# Side-chain swaps in a minibinder against GlbO

A tyrosine set among aromatic neighbours marks the helical site studied here on the group 2 truncated hemoglobin GlbO from Pseudonocardiaceae.

Target sequence: MTSPENFYEAVGGYETFHRIVARFYEEVADDAILRPLYPEEDLGPAEERFRLFLMQYWGGPHTYSEQRGHPRLRMRHAPFVIGPVERDAWLRCMRVAVDSVDLTPEHRDQLWAYLEMAAHSLMNAWA

Starting minibinder, 63 residues: SIFEERLDEAEEALKQADYFRAGLALLIFFLIYEFAVGEGPTDEEWERFARLFEEFLEKWRNQ

Here is the predicted structure of the unmutated complex.
Amino acid sequence: MTSPENFYEAVGGYETFHRIVARFYEEVADDAILRPLYPEEDLGPAEERFRLFLMQYWGGPHTYSEQRGHPRLRMRHAPFVIGPVERDAWLRCMRVAVDSVDLTPEHRDQLWAYLEMAAHSLMNAWA
Amino acid sequence: SIFEERLDEAEEALKQADYFRAGLALLIFFLIYEFAVGEGPTDEEWERFARLFEEFLEKWRNQ
């Protein structure tokens, strides 16, 4: 049941990822460090992109790949450096989001390990 | 480009059956796009990303 074949279905599918990502962006909207990194007045499109990516990553619909991640040119973000302060803020918001849904300890640890490693690796890739 | 570097990493990881590393490279590609200053990935880079993402999912799923 919890086979790698479909983690997405095992944790509750769309509803689980919708709640996680929605809560994450609620936290981002009120975060003094992260909010300025998003130039958009409406975080809805960013929320949708991240939700579709995570859903596909964990075995859900392949919508993100089919849309090519919306290959239209994006407006430039404000210039900034991603460092430990931004990483920690992202992890803080994501921790609240992941903890807002009812996951088994095993599923929560698996999801968190991925997200945590990504945040640390992003900081290094940006430098 | 920083995007191409992530795609190279994902491809290399897939060749080594290192699916955690491959998936991580794909997520980092996404996050850089979300926060990048200037133009995002080229159409070629997006097409390559989609192919590598699908390859990753198929191989990881068959673990």

That tyrosine is target Y57. The starting binder met the site with helix 2, helix 3 and the loop between them. Each variant was built from, and compared with, the best design so far, called the reference. Nothing was measured: all structures and effects on binding were predicted by a model.

## 1. G23A, L57S and W60N

With G23A, L57S and W60N, predicted affinity was about the same. Binder W60 had rested against target Y57 and W58, whereas N60 made no lasting contact. New hydrogen bonds, from the binder's A23 backbone to target Y57 and from binder S57 to target Q56, may have compensated. The starting design remained the reference.

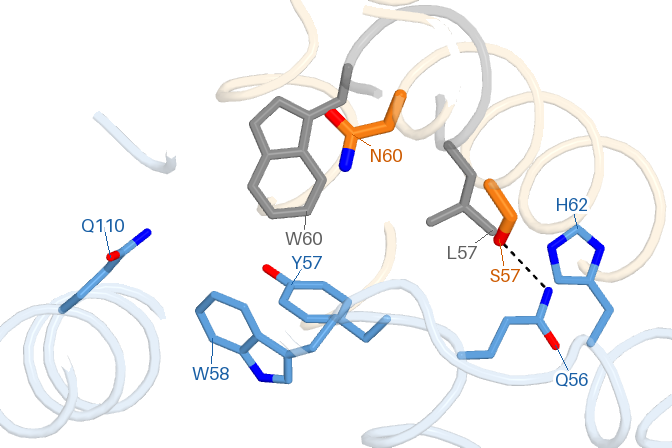
L57S and W60N near target Q56, Y57, W58 and H62, with old side chains gray, new ones orange and target residues blue. In every panel, a dashed line is a polar contact in that particular model; some don't hold up in repeat predictions, and the text doesn't count them.

## 2. L24T

L24T was predicted to bind about as well and was not kept. In helix 2, leucine had packed against target M117 and A118, while the shorter threonine only grazed that region. Binder R6 and F35 picked up contacts elsewhere, possibly balancing the change.

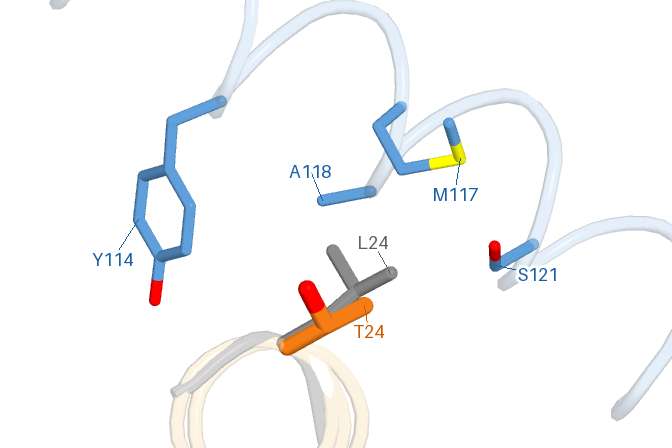
L24T beside target Y114, M117, A118 and S121.

## 3. F20Y and F30Y

F20Y with F30Y was predicted to bind more weakly. Both helix 2 rings kept their partners, and binder Y30 added hydrogen bonds to the backbone of target R49 and F50. Burying a hydroxyl can cost more than its bonds repay, although neither swap was tested alone.

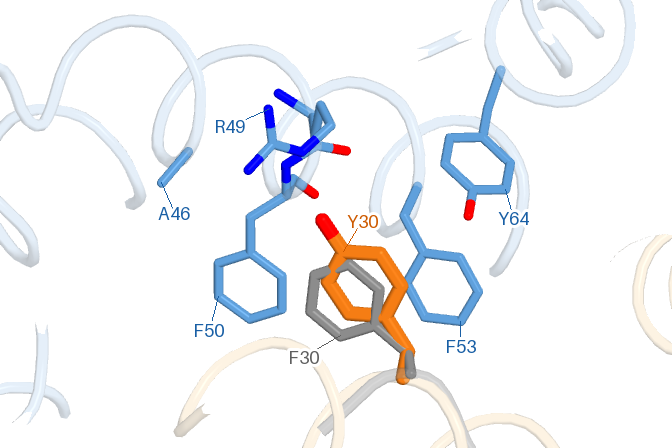
F30Y among target R49, F50, F53 and Y64.

## 4. L27V, D43Y and E54A

The calculation disfavored L27V, D43Y and E54A. Binder V27 exchanged target A118 for Y57, and binder Y43 reached target P71 and R72. In helix 3, alanine removed the hydrogen bonds from binder E54 to target H62 and S65, one possible source of the loss.

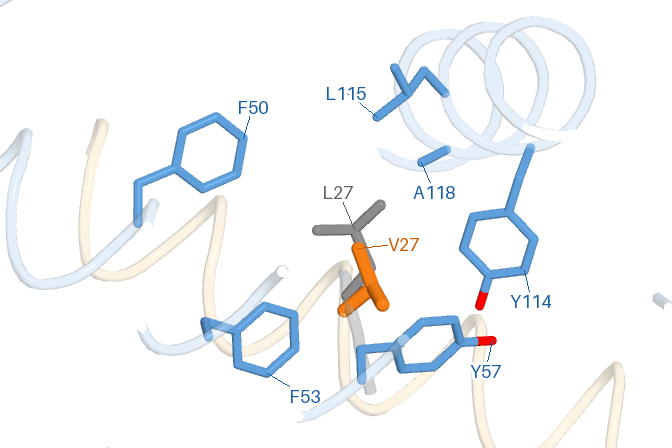
L27V near target F53, Y57, Y114 and A118.

## 5. I28A and F35M

I28A with F35M gave a predicted gain and became the reference. Binder A28 largely withdrew from target S121 and L122. In the binder's loop, M35 met target W90, where phenylalanine had touched target L37, Y38, F80 and W126. Binder G23 and L27 now engaged target Y57, suggesting that the slimmer pair let helix 2 settle differently.

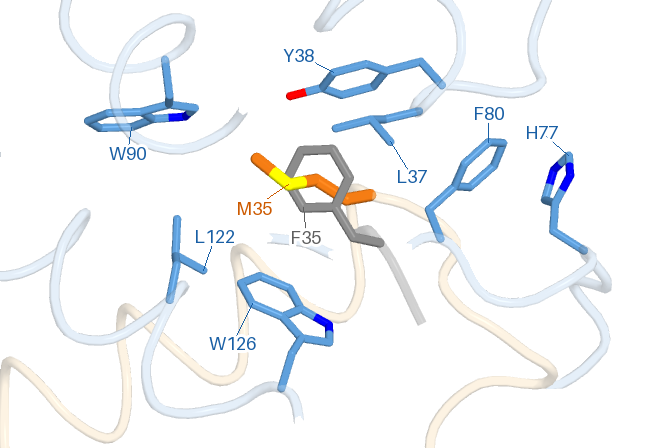
F35M among target L37, Y38, F80, W90 and W126.

## 6. V37A and F53S

V37A with F53S was predicted to bind far worse. Binder F53, in helix 3, had nestled against target F53, Q56, Y57 and Y64, and serine held none of them. Binder residue 37 also left target W126, and the binder shifted position. Stripping the aromatic patch of its partner was a plausible cause, though not an isolated one.

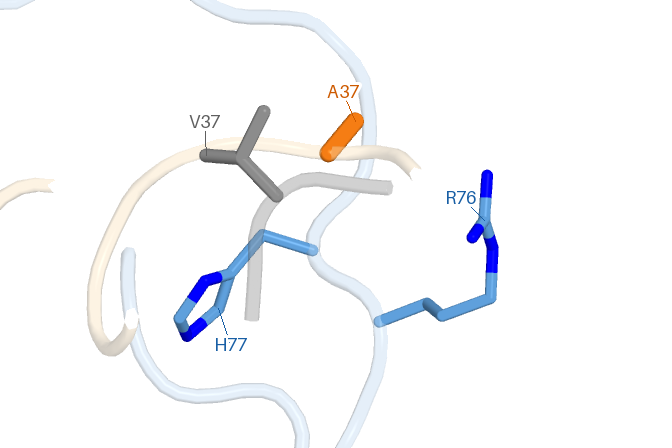
V37A near target R76 and H77, with the old binder laid onto the new pose.

## 7. L24R, F30I and F53M

L24R, F30I and F53M produced a large predicted loss. The model could not place this variant reliably, so its contacts were unknown. The swaps removed rings that had faced target F53 and Y64 and put a charge where leucine had met target Y114, M117 and A118. Any of these could have contributed.

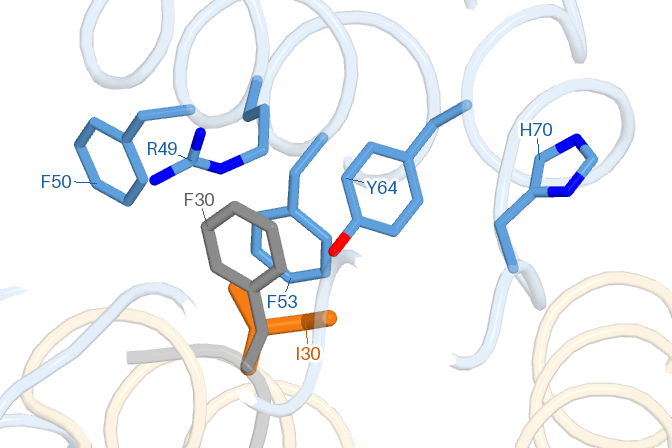
F30I with target R49, F50, F53 and Y64.

## 8. M35F

Predicted affinity was far lower after M35F. The restored ring touched more of the target, adding L37, Y38 and F80 to W90, yet binder G23 and L27 lost their hold on target Y57. This single swap supported methionine in this background, perhaps because a flexible chain fitted without displacing helix 2.

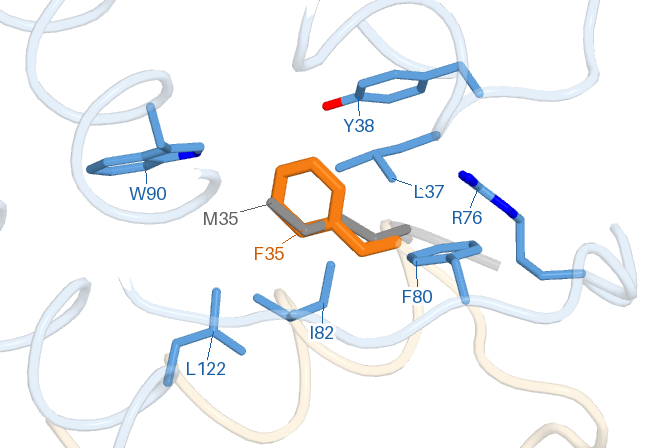
M35F among target L37, Y38, F80 and W90.

## 9. L24T

L24T was predicted to bind far more tightly and became the reference. Threonine kept target Y114 and M117 but released A118, while binder F20 reached target A113 and binder L27 reached target L115. The same swap had been neutral in variant 2, so a smaller residue here apparently helped only once the binder carried A28 and M35.

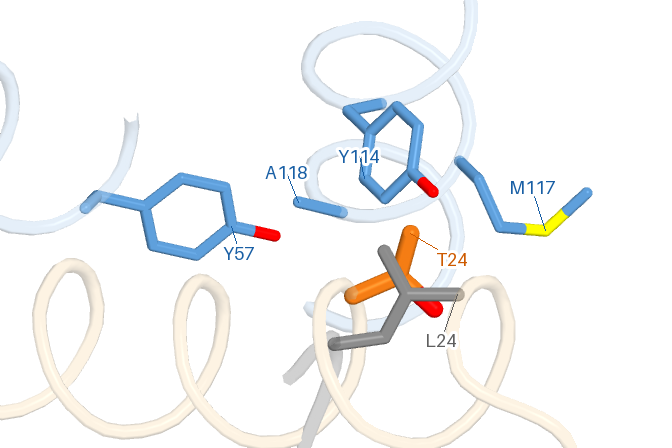
L24T beside target Y57, Y114, M117 and A118.

## 10. P41A

P41A brought a predicted loss. The binder's loop proline had leaned on target P71, whereas alanine found no stable partner. Salt bridges from binder E34 to target R74 and from binder E47 to target R68 also vanished, suggesting that proline's rigidity had helped position its neighbours.

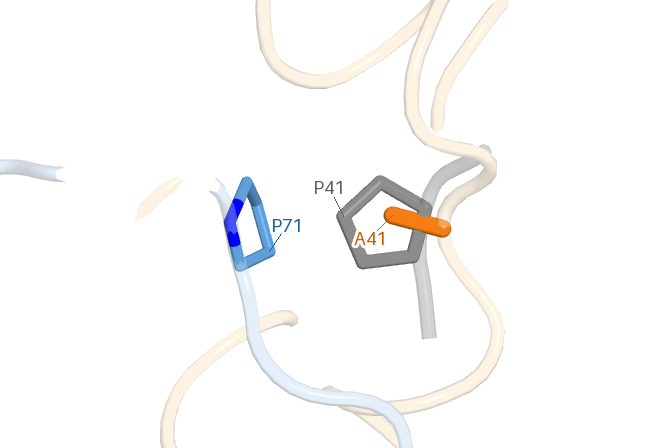
P41A next to target P71.

## 11. F53I

F53I was strongly disfavored by the calculation. The binder's ring had lain against target F53, Q56 and Y57, but isoleucine merely brushed the patch. Binder G23 and L27 also parted from target Y57. Hydrophobicity alone seemed insufficient without the reach and flat face of a ring.

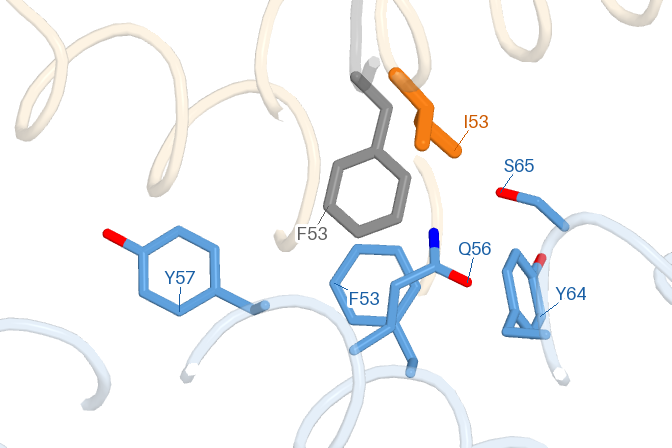
Binder F53I facing target F53, Q56, Y57 and Y64.

## 12. I32L

I32L left predicted binding essentially unchanged and was not carried forward. Both isomers packed against target L122 from helix 2, although binder M35 lost target W90. The position appeared to tolerate either branching pattern.

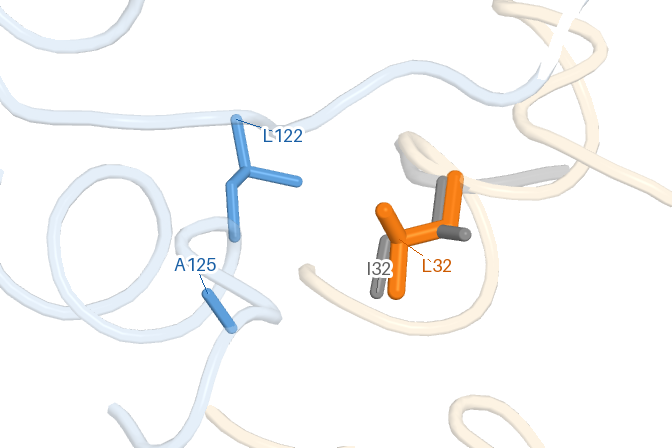
I32L beside target L122 and A125.

## 13. Y33S, G40D and R61E

The variant with Y33S, G40D and R61E was predicted to bind better and became the reference. Unlike glycine, binder D40 reached from the loop to hydrogen-bond with the backbone of target L73. Binder S33 gave up tyrosine's contacts with target P71 and R74, and binder E61 lost arginine's hydrogen bond to target H62. The new bond may have outweighed these losses, but no swap could be credited alone.

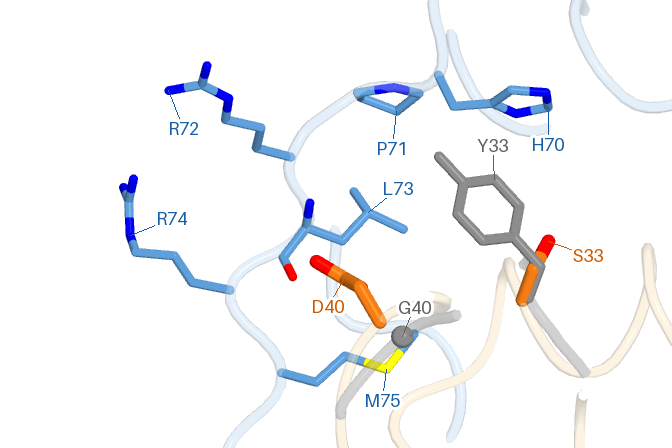
G40D and Y33S along target P71, R72, L73 and R74.

## 14. T24E and D40L

T24E with D40L was predicted to bind far more weakly. Binder E24 still touched target Y114 and M117, placing a charge against largely nonpolar groups. Binder L40 lay against target R74, but its side chain could not hydrogen-bond to the target's L73 backbone. Either change could have been costly.

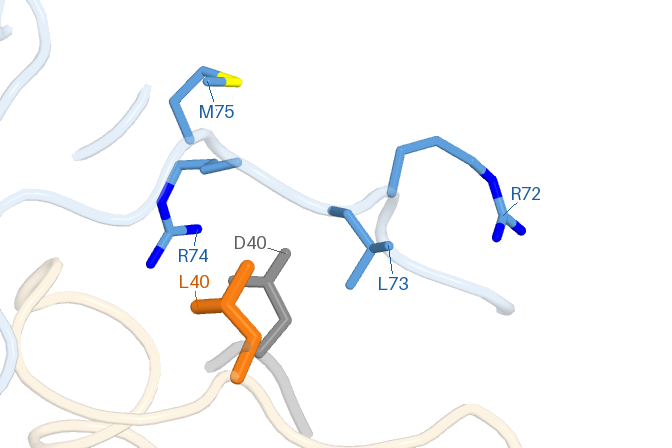
D40L near target R72, L73, R74 and M75.

## 15. F53I

With F53I, predicted affinity was lower. Isoleucine retained target F53 but lost target Q56, Y57 and Y64, and binder D40 let go of target L73. The penalty was milder than in variant 11, yet the ring again seemed the better fit.

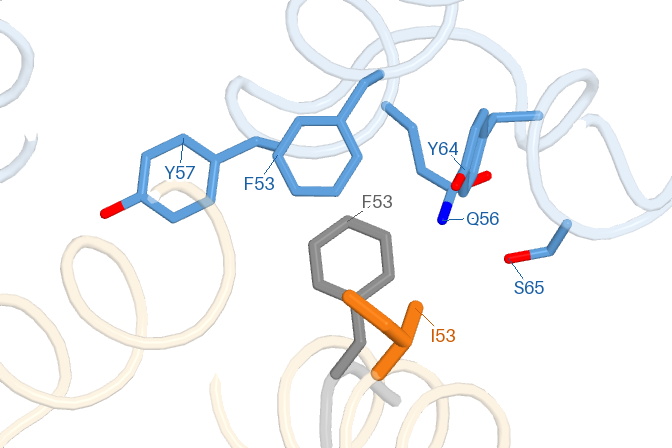
Binder F53I with target F53, Q56, Y57 and Y64.

## 16. A28I

A28I caused a large predicted loss. Alanine had touched only target S121, while isoleucine also reached A118 and L122. However, binder R6 lost its hydrogen bond to the target's S121 backbone, binder T24 left target Y114, and binder L27 left target Y57. In this background, the added bulk probably propped helix 2 away from its other partners.

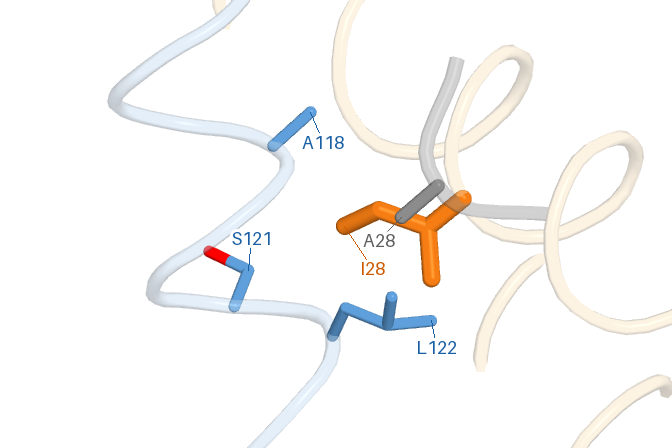
A28I against target A118, S121 and L122.

## 17. L27K, L31P and M35R

The combination of L27K, L31P and M35R was predicted to bind far worse, and no dependable complex emerged. The original side chains had covered hydrophobic target residues, including L37, F50, F53, W90 and L115. Buried charges and a proline within helix 2 were both likely liabilities, but their effects could not be separated.

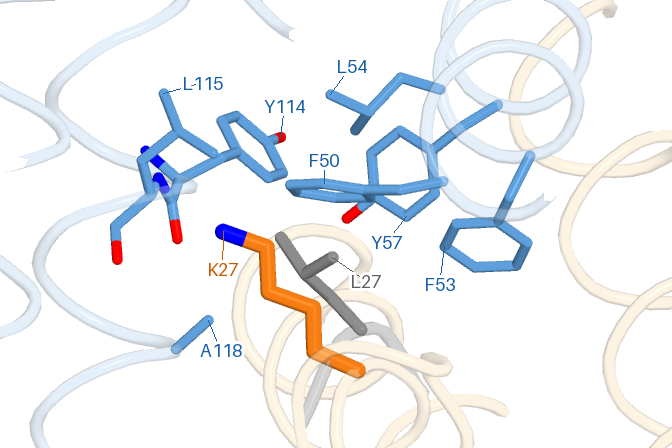
L27K near target F53, Y57, L115 and A118, with the variant laid onto the earlier design's pose.

## 18. E34W

E34W was disfavored by the calculation. At the end of helix 2, glutamate had formed a salt bridge with target R49, despite lying near the like charge of target E40. Tryptophan spread over target P45, A46, R49 and P71, but that packing apparently did not make up for the charge pair.

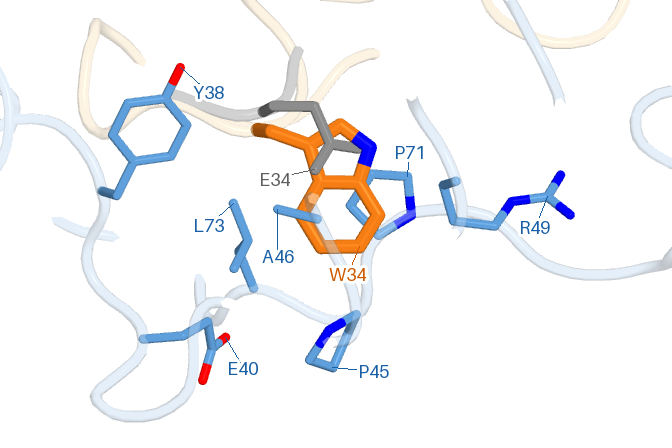
E34W near target E40, P45, A46, R49 and P71.

## 19. F20P and E34W

Predicted affinity was far lower with F20P and E34W, and the binder's placement was uncertain. Because E34W alone had cost less, the further loss pointed to F20P. Proline removed a ring that had covered target A113, Y114 and M117, and it may also have distorted helix 2.

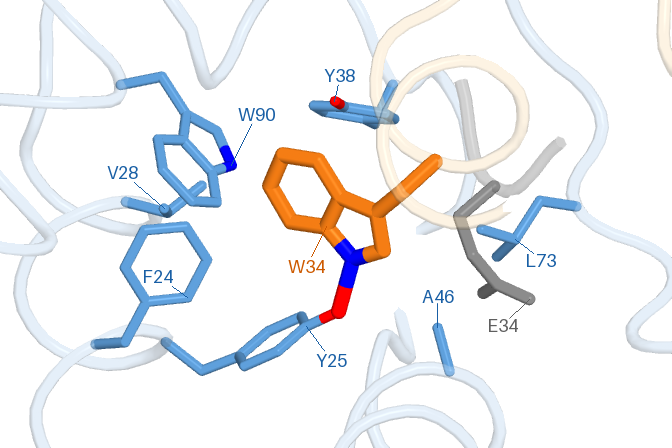
E34W with target F24, Y25, Y38, L73 and W90.

## The final design and what the target wants

Variant 13 was the best overall and was predicted to bind far more tightly than the start. It carried L24T, I28A, Y33S, F35M, G40D and R61E.

Final sequence: SIFEERLDEAEEALKQADYFRAGTALLAFFLISEMAVGEDPTDEEWERFARLFEEFLEKWENQ

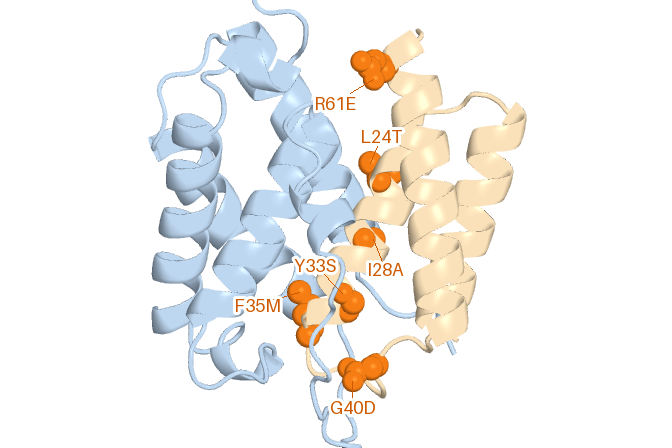
The final complex, with the target pale blue, the binder pale orange and side chains that differ from the start as orange spheres.

The predictions favored a hydrophobic face gathered around target Y57, which met the binder's G23 backbone and its L27, F53, F56, L57 and W60 side chains. Binder F20, F30 and L31 extended that face. Phenylalanine was preferred to isoleucine at binder position 53, whereas position 32 accepted either isoleucine or leucine.

Close fit seemed to matter more than bulk: the calculation favored small T24 and A28 together with flexible M35 on the binder. Around the edge, it favored binder E34 paired with target R49, proline at binder position 41 and, less certainly, binder D40 bonded to the target's L73 backbone.

The predictions argued against isoleucine at binder position 28, phenylalanine at 35 and tryptophan at 34, even though each added local packing. Charges on the hydrophobic face and prolines in helix 2, though tried only alongside other swaps, appeared only in strongly disfavored variants.